The starting design is a 64-residue minibinder, two helices joined by a loop, that lies across strands and loops of a Rieske domain-containing protein from a Betaproteobacteria bacterium. All structures and binding effects described here come from computation, not experiment.

Target: MARIDVTEAVQSLGAGESRALAAGGEEIALCRGDSGVFAVADLCTHAHARLTDGFVLGDLIECPLHQAQYRLDTGELVEGPECPALRTFPLIEQGGRWFVET

Starting design: NREIRRLRREIRRLMRRLMRLMEYLKTGRGSEKVRRRLREAIRRTIAAIRRNMRELAERLRREQ

Co-folded model of the target and the binder:
């Protein structure tokens, strides 16, 4: 399991923003929600649209194609057509730096 | 009637979406570009609600 320093990307996120990054062979969306920062898969589980092209709404992320909404903390689908949960990645703050685990 | 049930479900979904979009816009968060996209999404959601409500009303008239 890889631990990748993503400090600059996390620090560049304003409230309600998301940023795509590739890390450890994964396409990841870094998101700043109401409760903090999160890392989830960038491709939605319904049609593989990029979630970073959608909205972060509170602690949900919305797919721009079919408006599926997923919890940032668990990846659980809250709204939209039935589809698998979104994969989440641990995002750990240590010593003033941020790491995503893939 | 399946179509009437489908339209009602879609209207409820759109109303929930509208509520979430408006709550976020009210926070004042995000860049002006993000807030502009939110206002556009709100307008489109309202239009979709109105379209679905018109279709629902039409189908309810036909069922009489």
């Amino acid at each position: 399991m890889a631990r990748i320093d993503v400090t600059e990307a996390v620090q560049s996120l304003g409230a309600g923003e998301s940023r795509a990054l590739a890390a450890g062979g994964e396409e990841i969306a870094l998101c700043r929600g109401d409760s903090g920062v999160f890392a989830v898969a960038d491709l939605c589980t319904h049609a593989h649209a990029r979630l970073t092209d959608g909205f972060v709404l509170g602690d949900l992320i919305e797919c721009p194609l079919h408006q599926a909404q997923y919890r940032l903390d668990t990846g659980e689908l809250v709204e939209g057509p039935e589809c698998p949960a979104l994969r989440t990645f641990p995002l750990i703050e240590q010593g003033g730096r941020w790491f995503v685990e893939t | 009637n399946r179509e009437i049930r489908r339209l009602r479900r879609e209207i409820r979904r759109l109303m929930r979406r509208l509520m979430r979009l408006m709550e976020y816009l009210k926070t004042g968060r995000g860049s002006e570009k993000v807030r502009r996209r939110l206002r556009e999404a709100i307008r489109r959601t309202i239009a979709a609600i109105r379209r679905n409500m018109r279709e629902l009303a039409e189908r309810l008239r036909r069922e009489q």

On binder helix 1, R13 and R17 hydrogen-bond to target Q67, and R17 forms a salt bridge with target E62. Binder R16 and R20 pair with target E79, while R20 also reaches target L60 and Q69. Binder L21 and Y24 cover target L57, and L21 joins R37, L38 and A41 of helix 2 around target F55. In the binder's loop, R29 pairs with target D34.

## Mutant 1: positions 16, 17 and 38

Variant R16H+R17Y+L38I is predicted to be a poorer binder than the starting design. It gives up the arginines that pair with target E79 and E62 and reshapes a side chain against target F55. No reliable bound arrangement emerges, so lost charge pairing is only a plausible explanation.

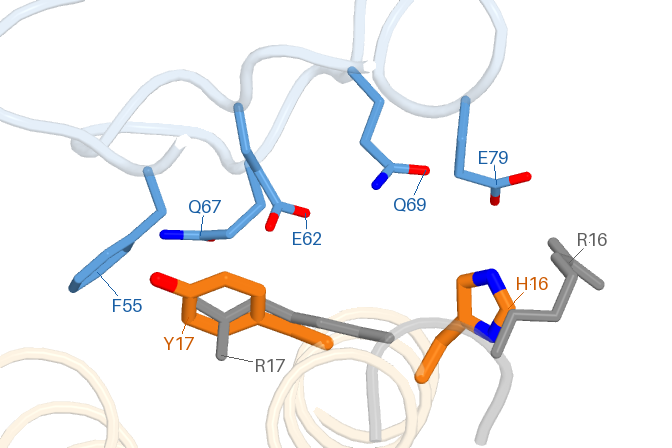
R17Y and R16H near target E62, Q67 and E79, with old side chains gray, new ones orange and target residues blue. The close-ups each come from a single predicted structure, whose polar contacts are dashed; the text goes by what most predictions agree on, which may be fewer bonds.

## Mutant 2: positions 17 and 30

Here R17A+G30P sharply lowers predicted binding. Alanine cannot reach target E62 or Q67 as R17 does, and proline restricts a flexible loop position near target A15. Either could matter, and the mutant's placement is too uncertain to reveal new contacts.

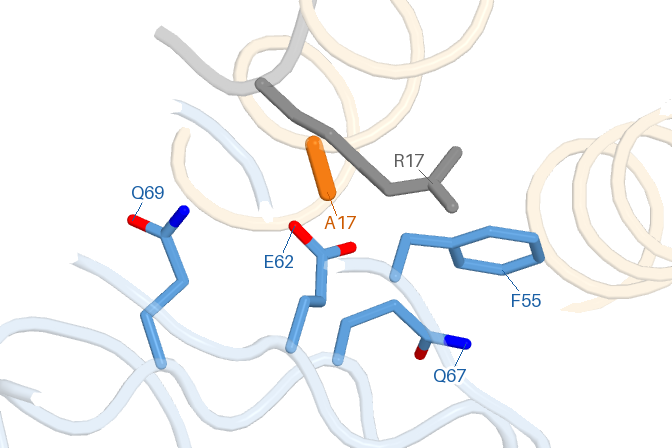
R17A beside target F55, E62, Q67 and Q69.

## Mutant 3: positions 17 and 37

Engineered into the starting design, R17N+R37Q greatly loosens modelled binding. The original arginines engage target E62 and Q67 from helix 1, and target D53 and F55 from helix 2. Amides can still hydrogen-bond, but their shorter reach and lack of charge may explain why no convincing complex forms.

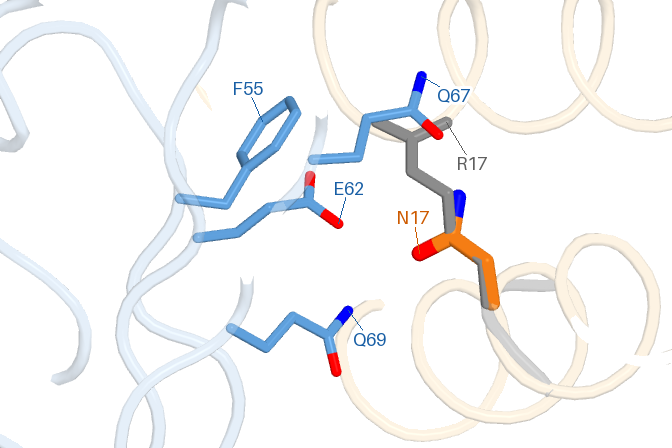
R17N overlaid on the earlier design's pose, near target E62 and Q67.

## Mutant 4: position 29

Variant R29K is predicted to be an improved binder and becomes the best design so far. Lysine keeps the salt bridge to target D34 and rests against that residue instead of A15. Binder S31 gains hydrogen bonds to target E17 and the A15 backbone, and binder R20 gains a salt bridge to target E62.

Some packing on target L60 and F55 is lost, as is binder Y24's hydrogen bond to target G16. The shorter cation may let the loop settle more favorably, outweighing those losses.

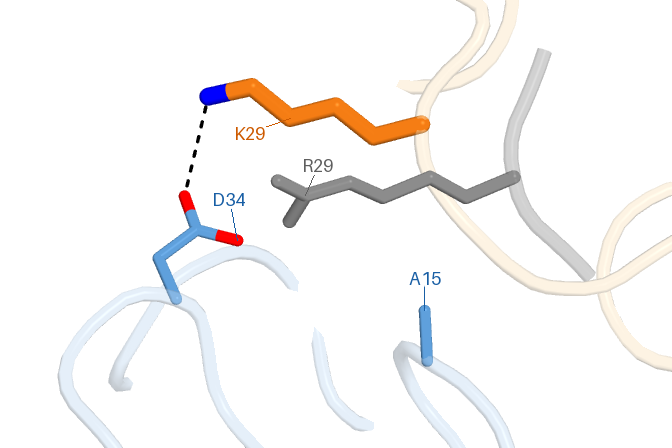
R29K beside target A15 and D34.

## Mutant 5: positions 24 and 27

Here Y24L+T27S raises predicted binding, and both mutations are carried forward with K29. Where tyrosine touches target L57, leucine touches both F55 and L57. Position 27 makes no lasting contact before or after. Elsewhere, binder R20 returns to target L60 but leaves E62, and binder S31 loses its backbone bond to target A15. A better fit on the hydrophobic patch is a reasonable inference, though Y24L is not tested alone.

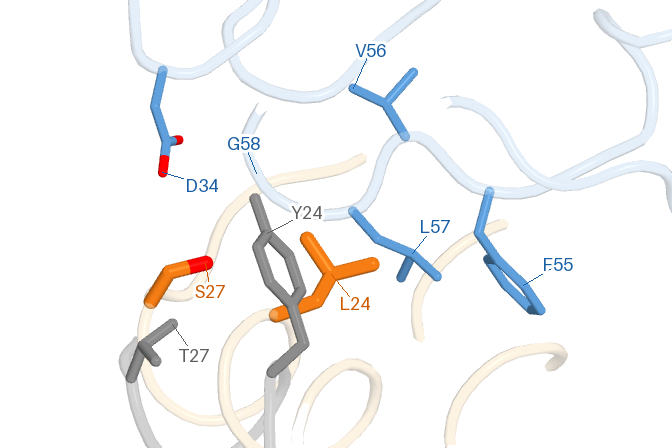
Y24L and T27S with target F55, L57 and G58.

## Mutant 6: position 50

Added to the best design so far, R50E is expected to preserve binding and is not kept. Neither side chain makes steady contact with the target, which probably explains why this helix 2 position tolerates even a charge reversal.

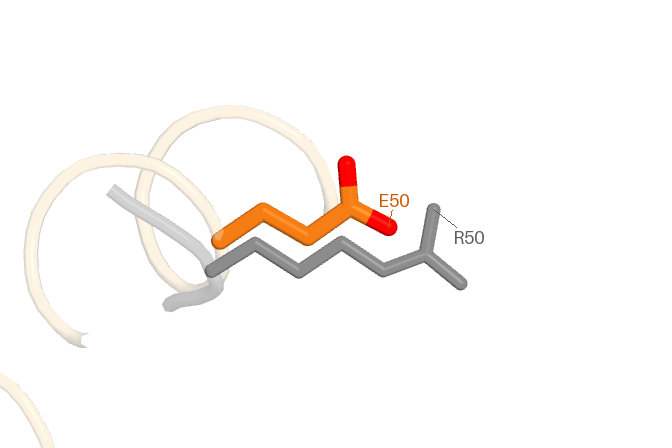
R50E, with no target residue near enough to draw.

## Mutant 7: positions 16, 21 and 29

Variant R16I+L21Q+K29Y is modelled as a severely compromised binder. It removes the cations facing target E79 and D34 and puts a polar amide where leucine covers target F55. Each change looks chemically unfavorable, but there is no dependable complex from which to judge their separate effects.

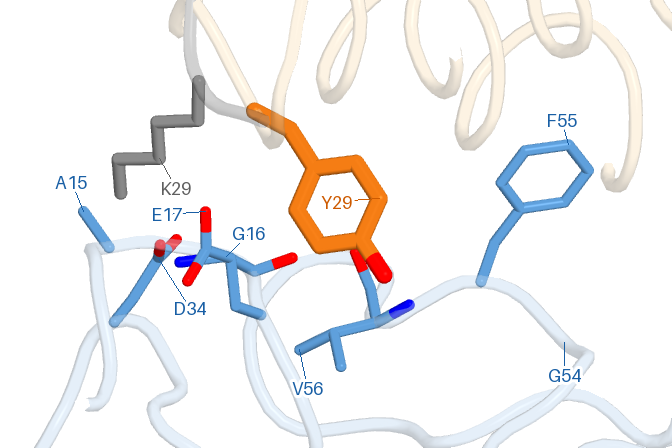
K29Y superimposed on the earlier design's pose, near target A15, E17 and D34.

## Mutant 8: positions 17 and 37

Here R17H+R37F lowers computed binding steeply. Histidine is short and mostly neutral, a poor substitute in the salt bridge to target E62. Phenylalanine could in principle pack against target F55, but its ring cannot replace the hydrogen bond to the target's D53 backbone. The new contacts remain unresolved.

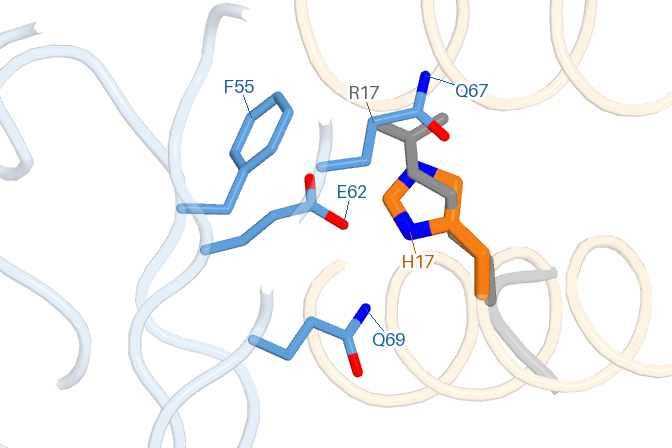
R17H laid onto the earlier design's pose, beside target F55, E62 and Q67.

## Mutant 9: positions 20 and 37

Built into the best design so far, R20K+R37L greatly weakens predicted binding. Binder R20 had lain against target L57 and L60 while hydrogen-bonding to Q69. Lysine keeps its charge with less reach, and leucine at 37 has no side-chain donor for target D53. The mutant cannot be placed reliably, so retaining binder R17 is evidently not enough.

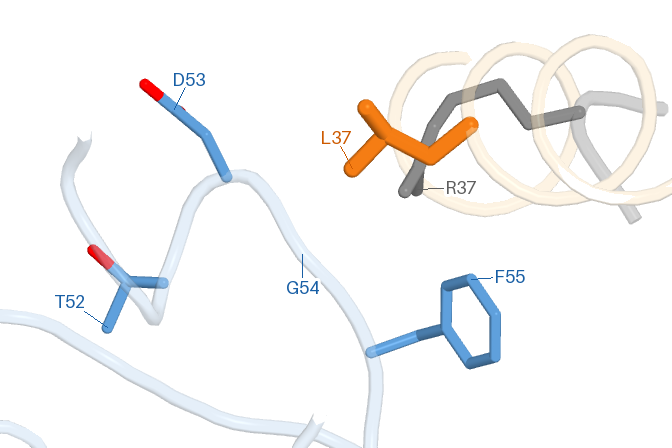
R37L near target D53, G54 and F55.

## Mutant 10: positions 20 and 24

Variant R20L+L24E is predicted to bind about as well as the best design so far and is set aside. Leucine keeps contact with target L57 but gives up L60 and Q69. Glutamate leaves target F55, stays on L57 and hydrogen-bonds to the G58 backbone, while bringing negative charge close to target D34. These gains and costs may cancel.

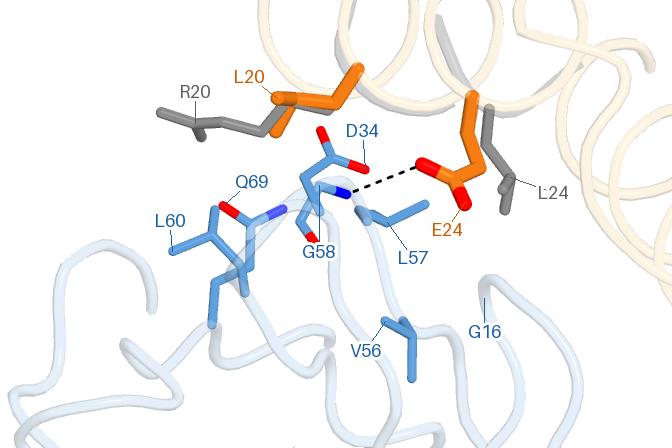
L24E and R20L with target D34, L57, G58, L60 and Q69.

## Mutant 11: positions 20 and 37

Here R20L+R37K keeps modelled binding steady, and neither mutation is retained. Binder L20 again touches only target L57, while K37 stays against target F55 without the bond to D53. That hydrogen bond therefore seems dispensable, at least when a long, positive side chain remains at 37.

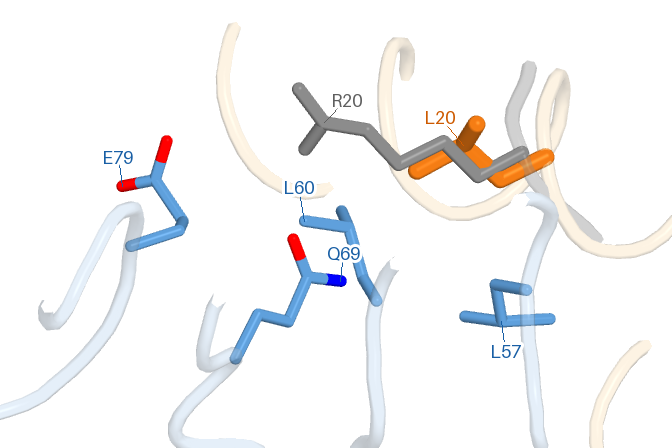
R20L near target L57, L60, Q69 and E79.

## Mutant 12: positions 17 and 37

Introduced into the best design so far, R17P+R37H is predicted to loosen binding drastically. Proline removes the side chain serving target E62 and Q67 and may distort helix 1, since it lacks a backbone NH. Histidine shortens the side chain beside target F55. With no trustworthy bound structure, both remain possible causes.

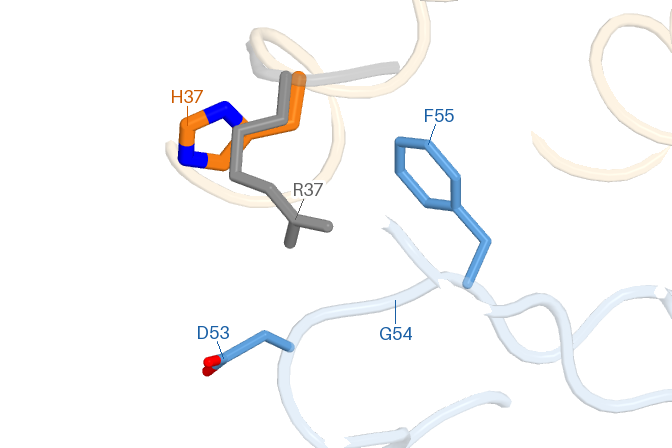
R37H overlaid on the earlier design's pose, by target D53, G54 and F55.

## Mutant 13: position 51

Variant R51I is computed to be an equivalent binder and is not adopted. Neither residue engages the target steadily. Binder R16 loses some packing against target E79, apparently at little cost.

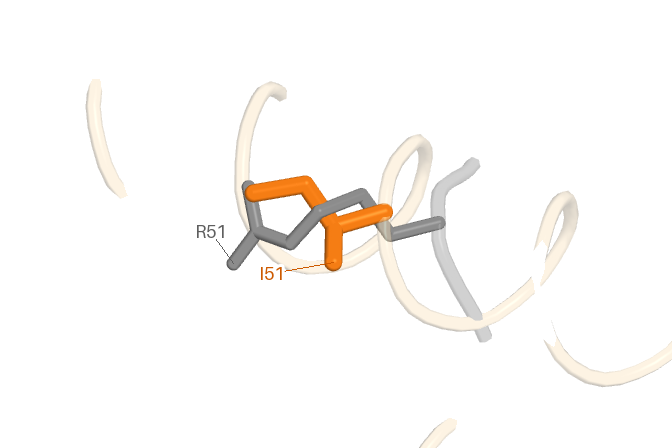
R51I, with no target residue close enough to show.

## Mutant 14: positions 19, 24 and 53

Here M19A+L24Q+M53K raises predicted binding, and all three mutations join the best design so far. Glutamine gives up leucine's contact with target F55, keeps L57 and hydrogen-bonds to the G58 backbone. Binder L21 picks up target L57 as R20 leaves it.

Glutamine thus makes the bond seen with E24 without placing a like charge near target D34. That is an attractive explanation, but positions 19 and 53, though lacking steady target contacts, could contribute through the binder's fold.

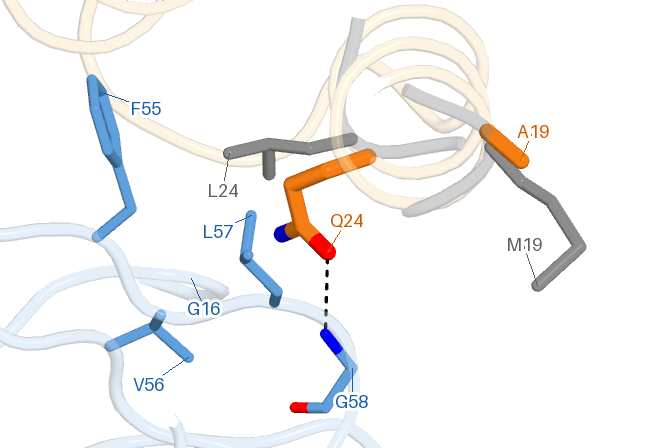
L24Q and M19A with target F55, L57 and G58.

## Mutant 15: positions 13 and 16

Engineered into this updated design, R13K+R16S greatly loosens expected binding. Lysine rests against target E79 instead of hydrogen-bonding to Q67, and serine loses the salt bridge to E79 with nothing in its place. Binder R17 also loses its hydrogen bond to target Q67, suggesting that these arginines work as a network.

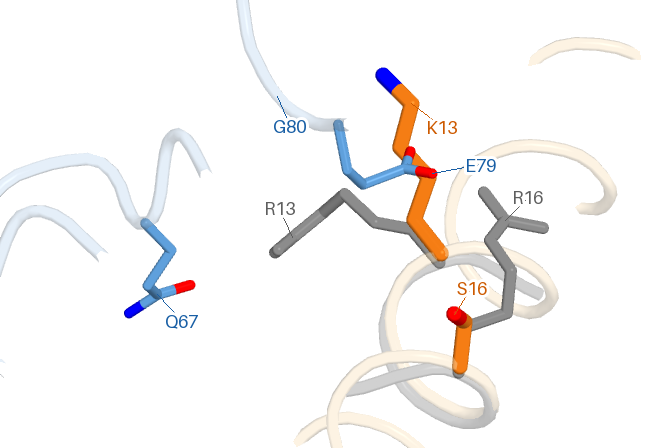
R13K and R16S beside target Q67, E79 and G80.

## Mutant 16: positions 20, 29 and 38

Variant R20E+K29L+L38V is predicted to be a far poorer binder. It reverses a charge paired with target E79, removes the partner of target D34 and shortens a side chain on target F55. Repulsion and lost contacts are plausible causes, although the bound arrangement is uncertain.

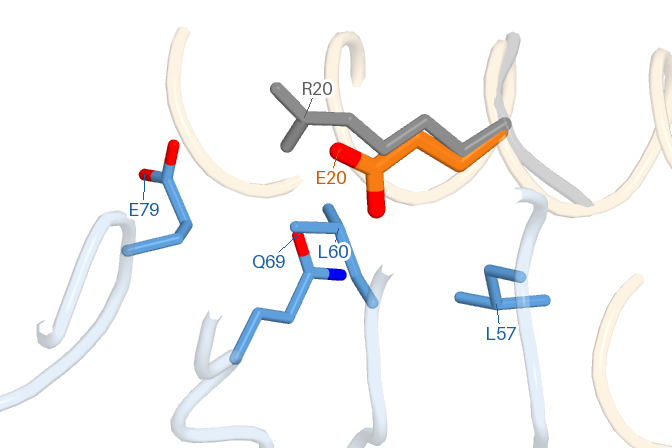
R20E placed on the earlier design's pose, near target L60, Q69 and E79.

## The resulting design

The overall best is mutant 14, which carries M19A+Y24Q+T27S+R29K+M53K relative to the start. It is predicted to bind far better than the starting design, with a confidently modelled interface.

Final design: NREIRRLRREIRRLMRRLARLMEQLKSGKGSEKVRRRLREAIRRTIAAIRRNKRELAERLRREQ

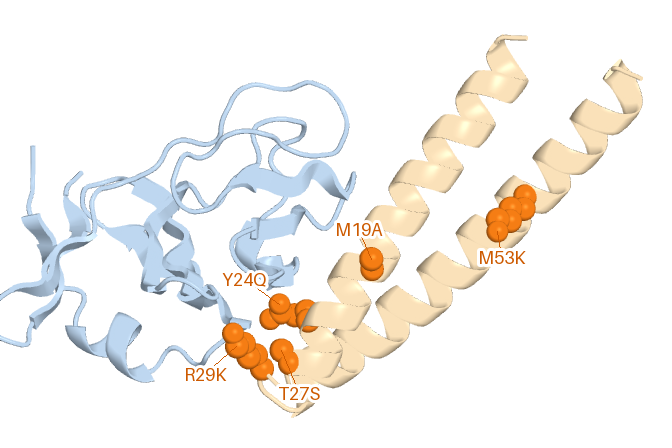
The final complex, with the target pale blue, the binder pale orange and side chains that differ from the start as orange spheres.

## What this target wants

The predictions favor arginines at binder positions 13, 16 and 17, facing the acidic and polar surface of target E62, Q67 and E79. Every mutant that replaces R17 fares worse, although each carries other mutations. Binder R20 adds contacts to target L60, Q69 and E79, but leucine is tolerated there in the combinations tried.

Target F55 and L57 call for nonpolar cover, supplied by binder L21, L38 and A41 together with a long cation, arginine or lysine, at 37. At the edge of that patch, the favored design has a neutral glutamine at 24 that reaches the target's G58 backbone. In the binder's loop, lysine at 29 is preferred opposite target D34, while the backbones of G30 and S31 bond to target A15 and E17.

Binder positions 50 and 51 accept the changes tried without benefit. The predictions argue against combinations that strip cations from the target's acidic residues, put an acid opposite target E79, or replace binder R37 with a neutral side chain.